# Mutating a minibinder against a Streptomyces YCII-related domain-containing protein

The target is a YCII-related domain-containing protein from Streptomyces.

Target sequence: MYLVHAQFAPPAVGGMWGEEMHLAGEEIRRDPRVQHVSCHPDGPSGPVLGVFVLARTVEAAEEQVAELCHTALRASPGLSGWRLARCEVVLSVLS

Starting minibinder: MSEEEEEAERKKQITKNFIAITEVFLSLLGDDPENKELIKELRKLLKELKKLYKEVEEDDEDLEEKFKEIDKLMDQMWEIMFQVIVNVRKRNQ

Computed backbone of the complex, before any changes:
Amino acid sequence: MYLVHAQFAPPAVGGMWGEEMHLAGEEIRRDPRVQHVSCHPDGPSGPVLGVFVLARTVEAAEEQVAELCHTALRASPGLSGWRLARCEVVLSVLS
Amino acid sequence: MSEEEEEAERKKQITKNFIAITEVFLSLLGDDPENKELIKELRKLLKELKKLYKEVEEDDEDLEEKFKEIDKLMDQMWEIMFQVIVNVRKRNQ
């Protein structure tokens, strides 16, 4: 199990974290491997989604979360110009 | 098993997994003096969560209300862990 922090960057002009990012988080939660999504709009380098995910490896966890985030961005017109700037595992529970 | 029973078992498993990752978090960062007050609050909430988790494991009474309370505790605990991680990363820059 992995906690992944997905760091987002706003468009060059305008853009604020709002209801659209909560909806993106809900879209990500639909994947059966996702245990939880937490929203952190006030991260020091910009907003973060915390994604708690089942995966076999660190690399798989980061890859899966990055794909889910890119899909959610493409599906959300209110997030036009937003991008995924960083996607990294910050905690792991291995069995 | 009904859809409701399957969803309840899924929520129990998520809660169990959350307790596990919180304990890993505390094993790594639980003695950090910079975040002493945040960690104290996290330990308090973890104790409350474990108590409520035991109640949902032992008894099917009021499950919907108990899981709403579990969700609220988990959201608070995720915010605390996020802030600790942020503080630690700042210190290491």

Nothing here is measured in the laboratory: the structures and all effects on binding are computed predictions.

## 1. F25Y

The first variant adds a hydroxyl to F25, a residue on the binder's first helix that rests against target L91. F25Y is predicted to destabilize the complex severely, so the starting design stays.

The tyrosine still meets L91, but its surroundings change. Binder I21 and V24 lose target V93, while binder F18, L29 and M74 pick up target F52, L94 and H36, respectively. The hydroxyl is probably hard to accommodate in this nonpolar spot and pushes the helices into a poorer fit.

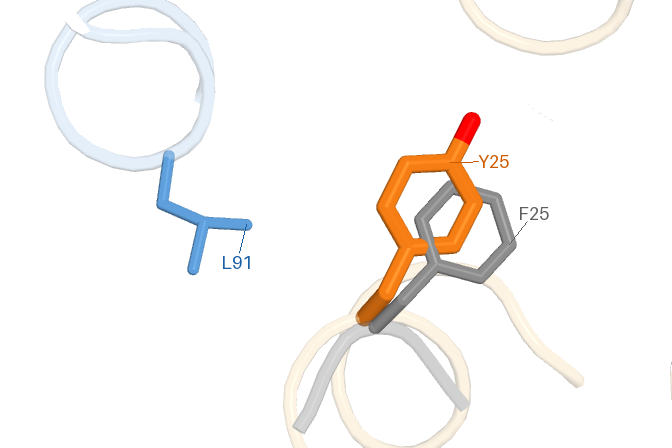
F25Y beside target L91, with the old side chain in gray, the new one in orange and the target in blue. Dashes in these pictures mark polar contacts in a single prediction; the discussion ignores those that don't recur across predictions.

## 2. F82L

On the binder's third helix, F82 lies among target H5, H40, G43 and V48. F82L trades its ring for a smaller, branched side chain. The predicted effect is strongly negative, and the mutation is dropped.

No reliable bound arrangement emerges, so there are no new contacts to read. Since leucine is also hydrophobic, the site seems to need the reach or flat face of a ring.

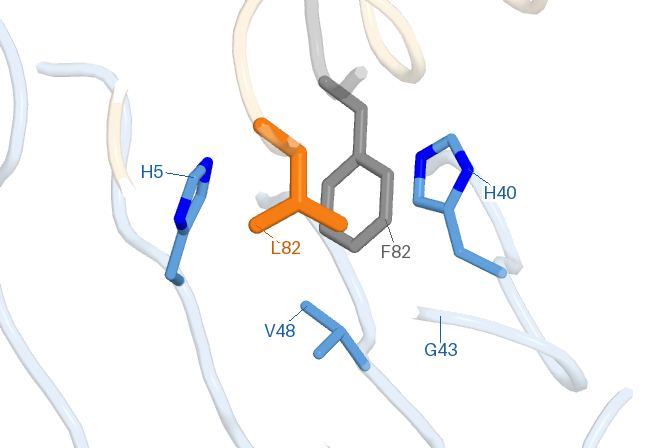
F82L among target H5, H40, G43 and V48.

## 3. F82Y

F82Y keeps the ring that contacts target H5, H40, G43 and V48 and puts a hydroxyl on its tip. Predicted binding is essentially unchanged, and phenylalanine is retained.

Tyrosine holds on to both histidines and V48, though not G43. Set beside the leucine result, this suggests that the aromatic ring is the important feature, as would suit a site lined with histidine rings.

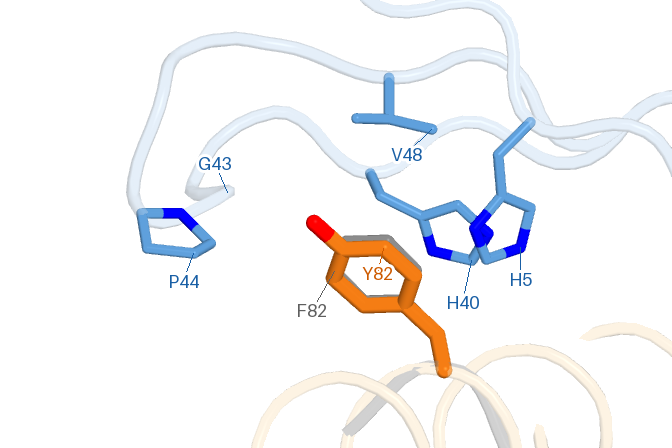
F82Y with target H5, H40, G43, P44 and V48.

## 4. K90A

Near the end of the third helix, binder K90 only grazes target P44. K90A removes its charge and most of its length. The predicted effect is neutral, and the starting design remains the best design so far.

Alanine makes no lasting contact with the target, so the lysine's glancing touch probably contributes little.

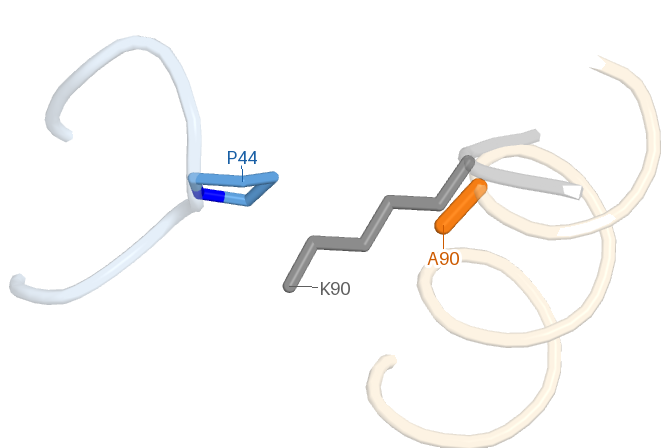
K90A near target P44.

## 5. N17S

Binder N17, on the first helix, sits against target M1 and F52 and forms a hydrogen bond with target Q35. With N17S, the design is expected to be a much weaker binder, and asparagine stays.

This variant cannot be placed on the target with confidence. Serine can form hydrogen bonds too, but it may be too short to reach Q35 while also covering the neighboring hydrophobic side chains.

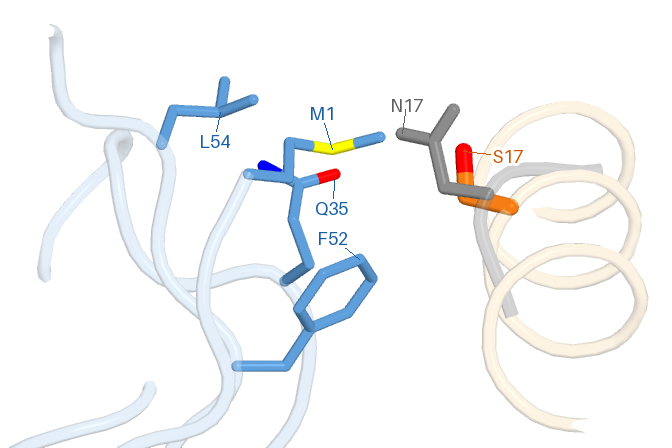
N17S with target M1, Q35, F52 and L54.

## 6. E3A and A20K

Two mutations arrive together on the first helix: E3A, at a residue with no persistent target contact, and A20K, where alanine just brushes target M1 and V93. The pair is predicted to stabilize the complex, and both are carried forward.

Binder A3 stays out of the interface, whereas K20 lies against target M1. The hydrocarbon stem of lysine can cover a methionine in a way that a lone methyl cannot. That is a plausible source of the gain, but neither mutation is tried alone, so the credit belongs to the pair.

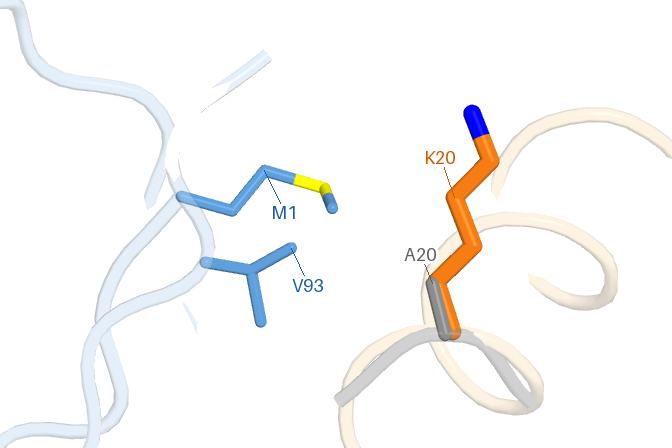
A20K beside target M1 and V93.

## 7. I21W and R89M

I21W enlarges a first-helix residue nestled among target L3, F52, L91 and V93. R89M replaces a third-helix arginine that forms a salt bridge with target E88. Together they have a large negative predicted effect, and neither is kept.

The modelled complex is too uncertain to interpret. Tryptophan may overfill the hydrophobic patch, and methionine cannot pair with the glutamate's charge. Either or both could be responsible.

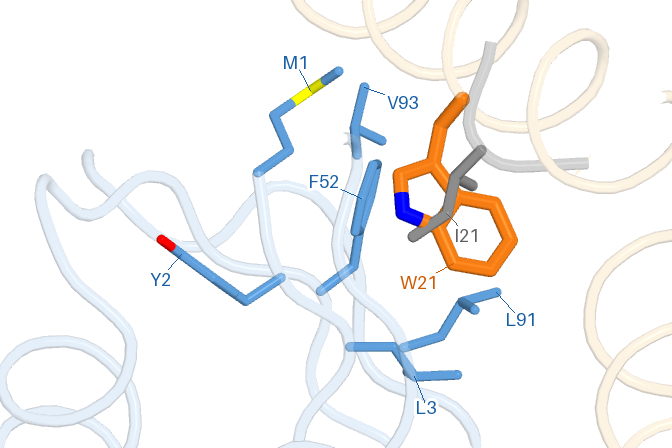
I21W with target M1, Y2, L3, F52, L91 and V93.

## 8. F82L

F82L is now made in the design carrying E3A and A20K, where the phenylalanine still contacts target H5, H40, G43 and V48. Once more it is predicted to destabilize the complex greatly, and it is discarded.

As before, no dependable binding mode appears. The gain on the first helix apparently cannot make up for losing the ring on the third.

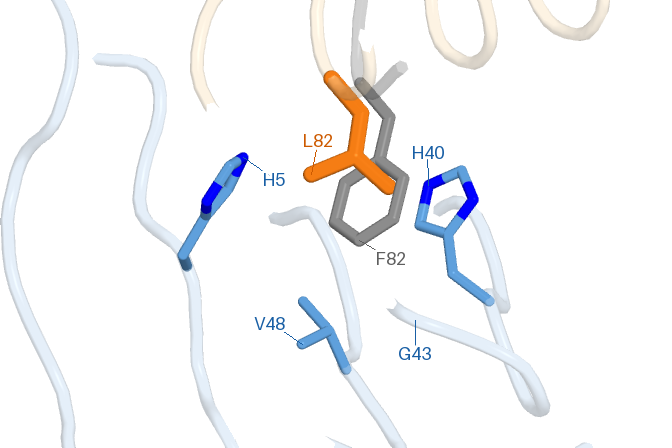
F82L surrounded by target H5, H40, G43 and V48.

## 9. R10D

R10D reverses a charge early in the binder's first helix, where arginine makes only faint contact with target R29 and V34. This variant is expected to be a far weaker binder, so R10 stays.

Aspartate has no stable target contact, and the contacts do not explain so large a loss. Simple charge pairing would even favor an acid near target R29. An effect on the binder's own helix is possible, but that is speculation.

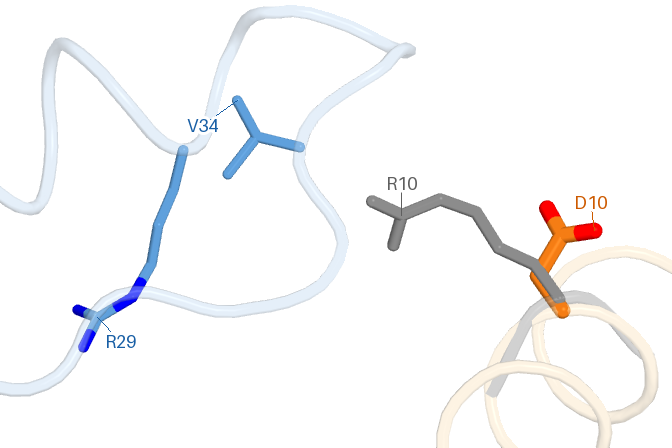
R10D near target R29 and V34.

## 10. I21L

Binder I21 contacts target L3, F52, L91 and V93, and I21L moves its branch point without changing its size. The predicted effect is positive, making this the best design so far.

Leucine keeps F52, L91 and V93 but gives up L3. Elsewhere, binder V24 gains target L91, and binder D75 loses its hydrogen bond to target H36. With contacts both gained and lost, the advantage may lie in a more comfortable shape or in leucine's greater preference for helices.

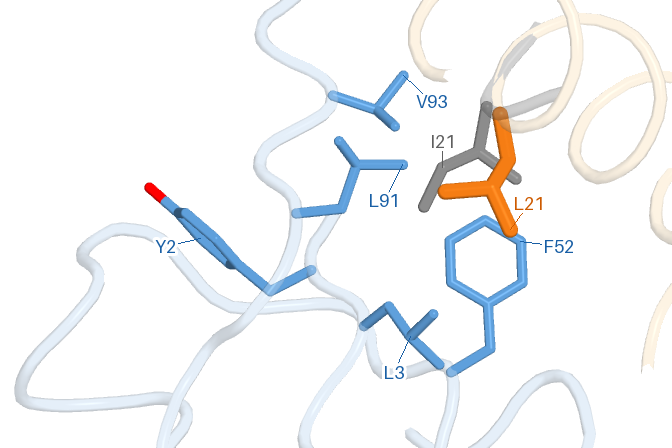
I21L with target Y2, L3, F52, L91 and V93.

## 11. F82R

F82R puts a long, positively charged side chain where the binder's ring meets target H5, H40, G43 and V48. The complex is predicted to be sharply destabilized, and the mutation is set aside.

The binder's position becomes uncertain. Arginine has length and a planar tip, but it is flexible and costly to remove from water. With leucine and tyrosine for comparison, the site appears to prefer a neutral aromatic ring.

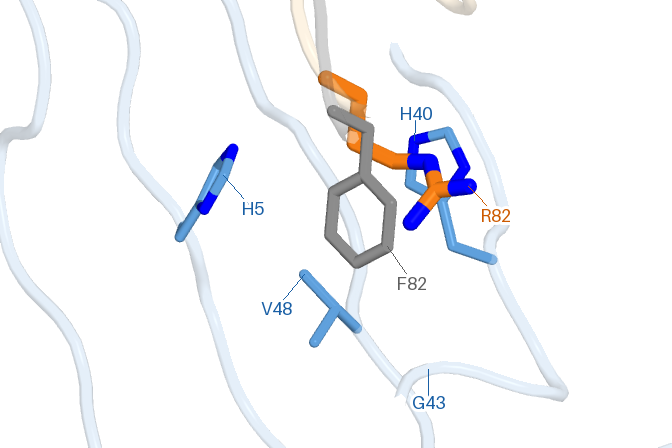
F82R among target H5, H40, G43 and V48.

## 12. N17S and W78K

This variant combines N17S with W78K. Binder N17 contacts target M1 and F52 and hydrogen-bonds to Q35. W78, on the binder's third helix, covers target L3, H36, S38 and F52, with a hydrogen bond to H36. A much weaker binder is expected, and both mutations are dropped.

There is no trustworthy complex to inspect. Lysine could be a poor substitute over this partly hydrophobic surface, but N17S was already very unfavorable alone, so the effect of W78K remains unknown.

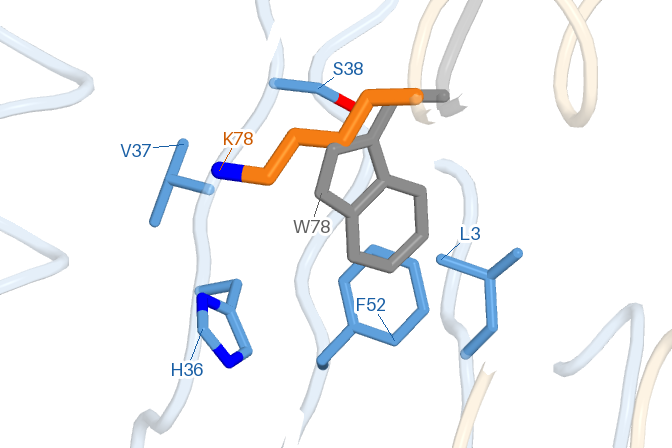
W78K with target L3, H36, V37, S38 and F52.

## 13. E37K

E37K reverses a charge on the binder's second helix, at a glutamate with no regular target contact. The predicted stability of the complex is about the same, and the mutation is not adopted.

Lysine does not engage the target either. The position presumably faces solvent, where either charge is acceptable.

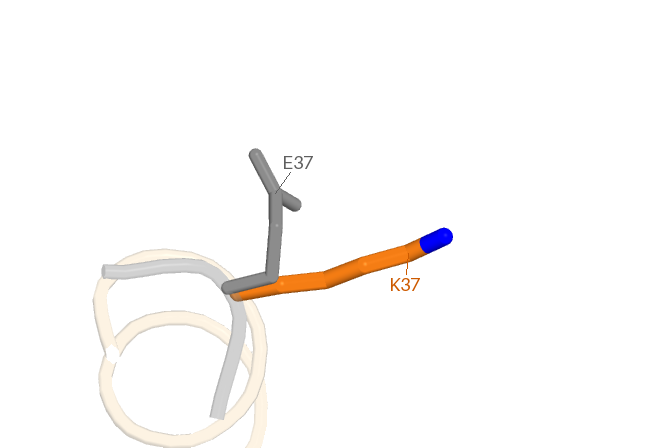
E37K, with no target residue close enough to be drawn.

## 14. P33K

Binder P33 lies in a loop and makes no sustained contact with the target. P33K exchanges its rigid ring for a flexible, charged chain. The variant is expected to bind about as well as the best design so far, which stays in place.

K33 likewise finds no partner on the target, suggesting that the interface does not depend on a proline stiffening this loop.

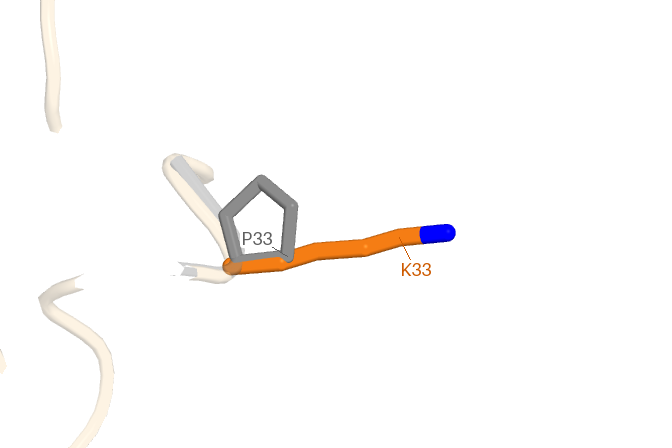
P33K, with no target residue near enough to show.

## 15. Q13I and N17Q

On the first helix, Q13I replaces a glutamine that skims target Q35. N17Q lengthens the asparagine that hydrogen-bonds to Q35 and leans on target M1 and F52. The predicted effect is strongly negative, and neither mutation goes forward.

Binder I13 has no steady partner, and Q17 only brushes M1 and Q35, with the hydrogen bond and F52 contact gone. The extra methylene probably carries the amide out of position. Together with the serine result, this points to a precise length requirement, although Q13I may share the blame.

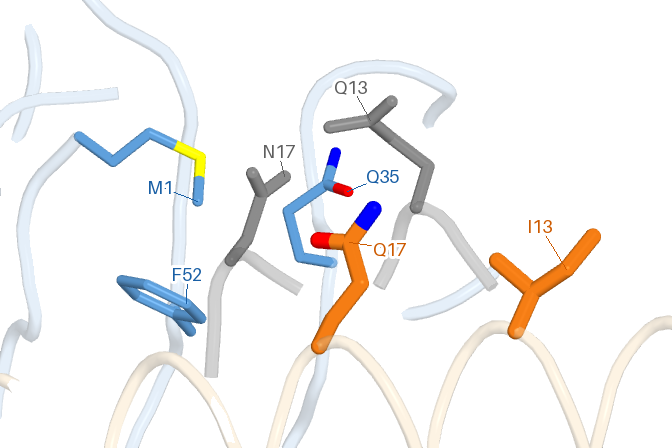
N17Q and Q13I with target M1, Q35 and F52.

## 16. W78M

W78M substitutes a slender, flexible side chain for the tryptophan that spans target L3, H36, S38 and F52 and hydrogen-bonds to H36. The mutation is predicted to stabilize the complex, and it joins the best design so far.

Methionine keeps L3, H36 and S38 and adds target G50, while giving up F52 and the hydrogen bond. Binder F18 now reaches target F52, binder M74 meets target H36, and binder D71 forms a salt bridge with target R29. Removing the bulky indole likely lets the helices settle against the target's strands, with methionine fitting the space over the glycine.

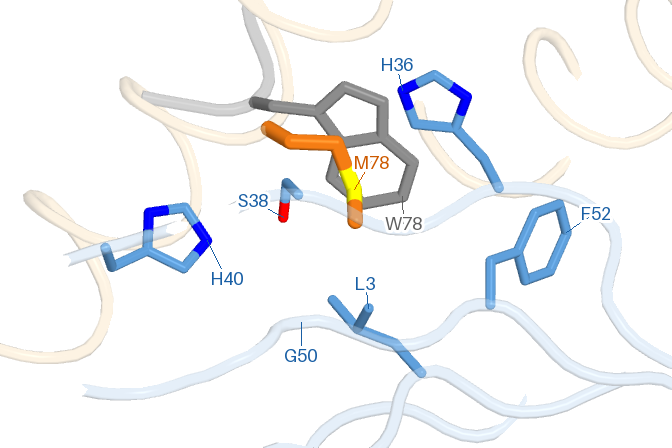
W78M with target L3, H36, S38, H40, G50 and F52.

## 17. V24M and D75E

V24M lengthens a first-helix residue touching target L91 and V93. D75E lengthens a third-helix aspartate that by now has regained its hydrogen bond to target H36. Together they leave predicted binding much as it was, and they are not kept.

Binder M24 touches the same residues as valine, while E75 loses the hydrogen bond and only grazes H36. Both positions may be tolerant, or a gain at one may offset a loss at the other.

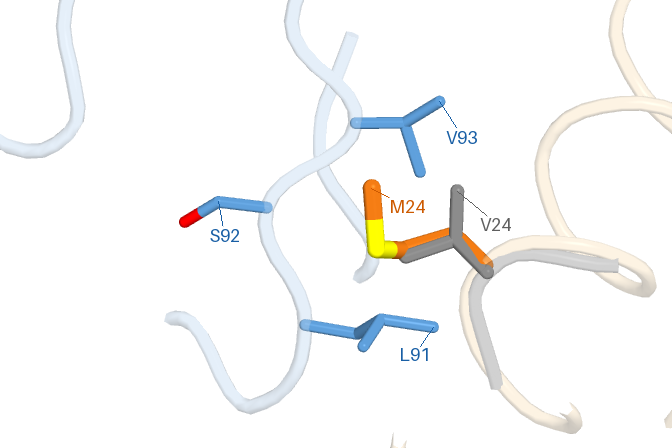
V24M beside target L91, S92 and V93.

## 18. E79T

Binder E79, on the third helix, hydrogen-bonds to target H40. E79T makes it shorter and uncharged. The predicted effect is negligible, and glutamate stays.

Threonine hardly reaches H40, and the hydrogen bond disappears. That bond probably adds little, perhaps because water competes for both partners.

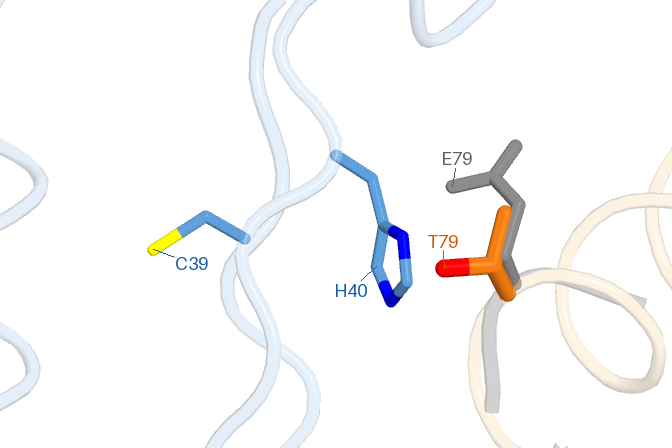
E79T near target C39 and H40.

## The final design and what the target wants

The best design overall is variant 16, carrying E3A, A20K, I21L and W78M. It is expected to be a much stronger binder than the starting design, and its interface is modelled with confidence.

Final sequence: MSAEEEEAERKKQITKNFIKLTEVFLSLLGDDPENKELIKELRKLLKELKKLYKEVEEDDEDLEEKFKEIDKLMDQMMEIMFQVIVNVRKRNQ

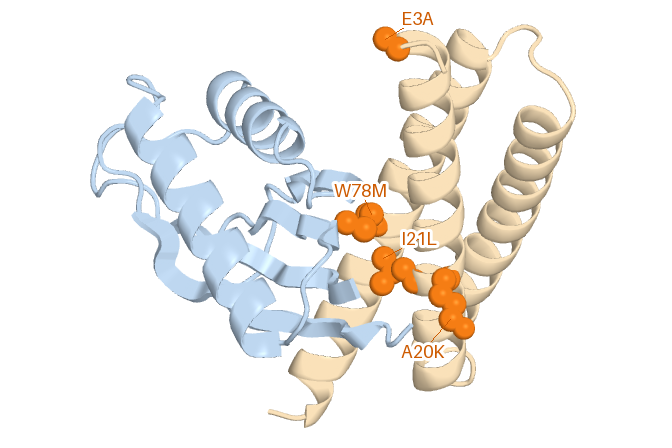
The final complex, with the target in pale blue, the binder in pale orange and side chains that differ from the start as orange spheres.

The predictions favor a binder whose first and third helices lay closely fitted, mostly hydrophobic side chains across the target's strands. On the first helix, they prefer leucine at 21 against target F52, L91 and V93, and phenylalanine at 25 against L91, with binder F18 and V24 completing the patch. Asparagine at 17 appears to have the length needed to hydrogen-bond to target Q35. Lysine at 20 covers target M1 and V93, though its benefit is seen only alongside E3A.

On the third helix, they favor an aromatic ring at 82, phenylalanine or tyrosine, among target H5, H40 and V48, and methionine over tryptophan at 78. Binder D71 and R89 form salt bridges with target R29 and E88, respectively, but no variant isolates their value. The mutations tried at binder positions 33, 37, 79 and 90 make little predicted difference.

The predictions argue against leucine or arginine at 82, tyrosine at 25, serine at 17 and aspartate at 10. They also disfavor I21W with R89M, and Q13I with N17Q. Across this surface, side-chain shape seems to count for more than bulk.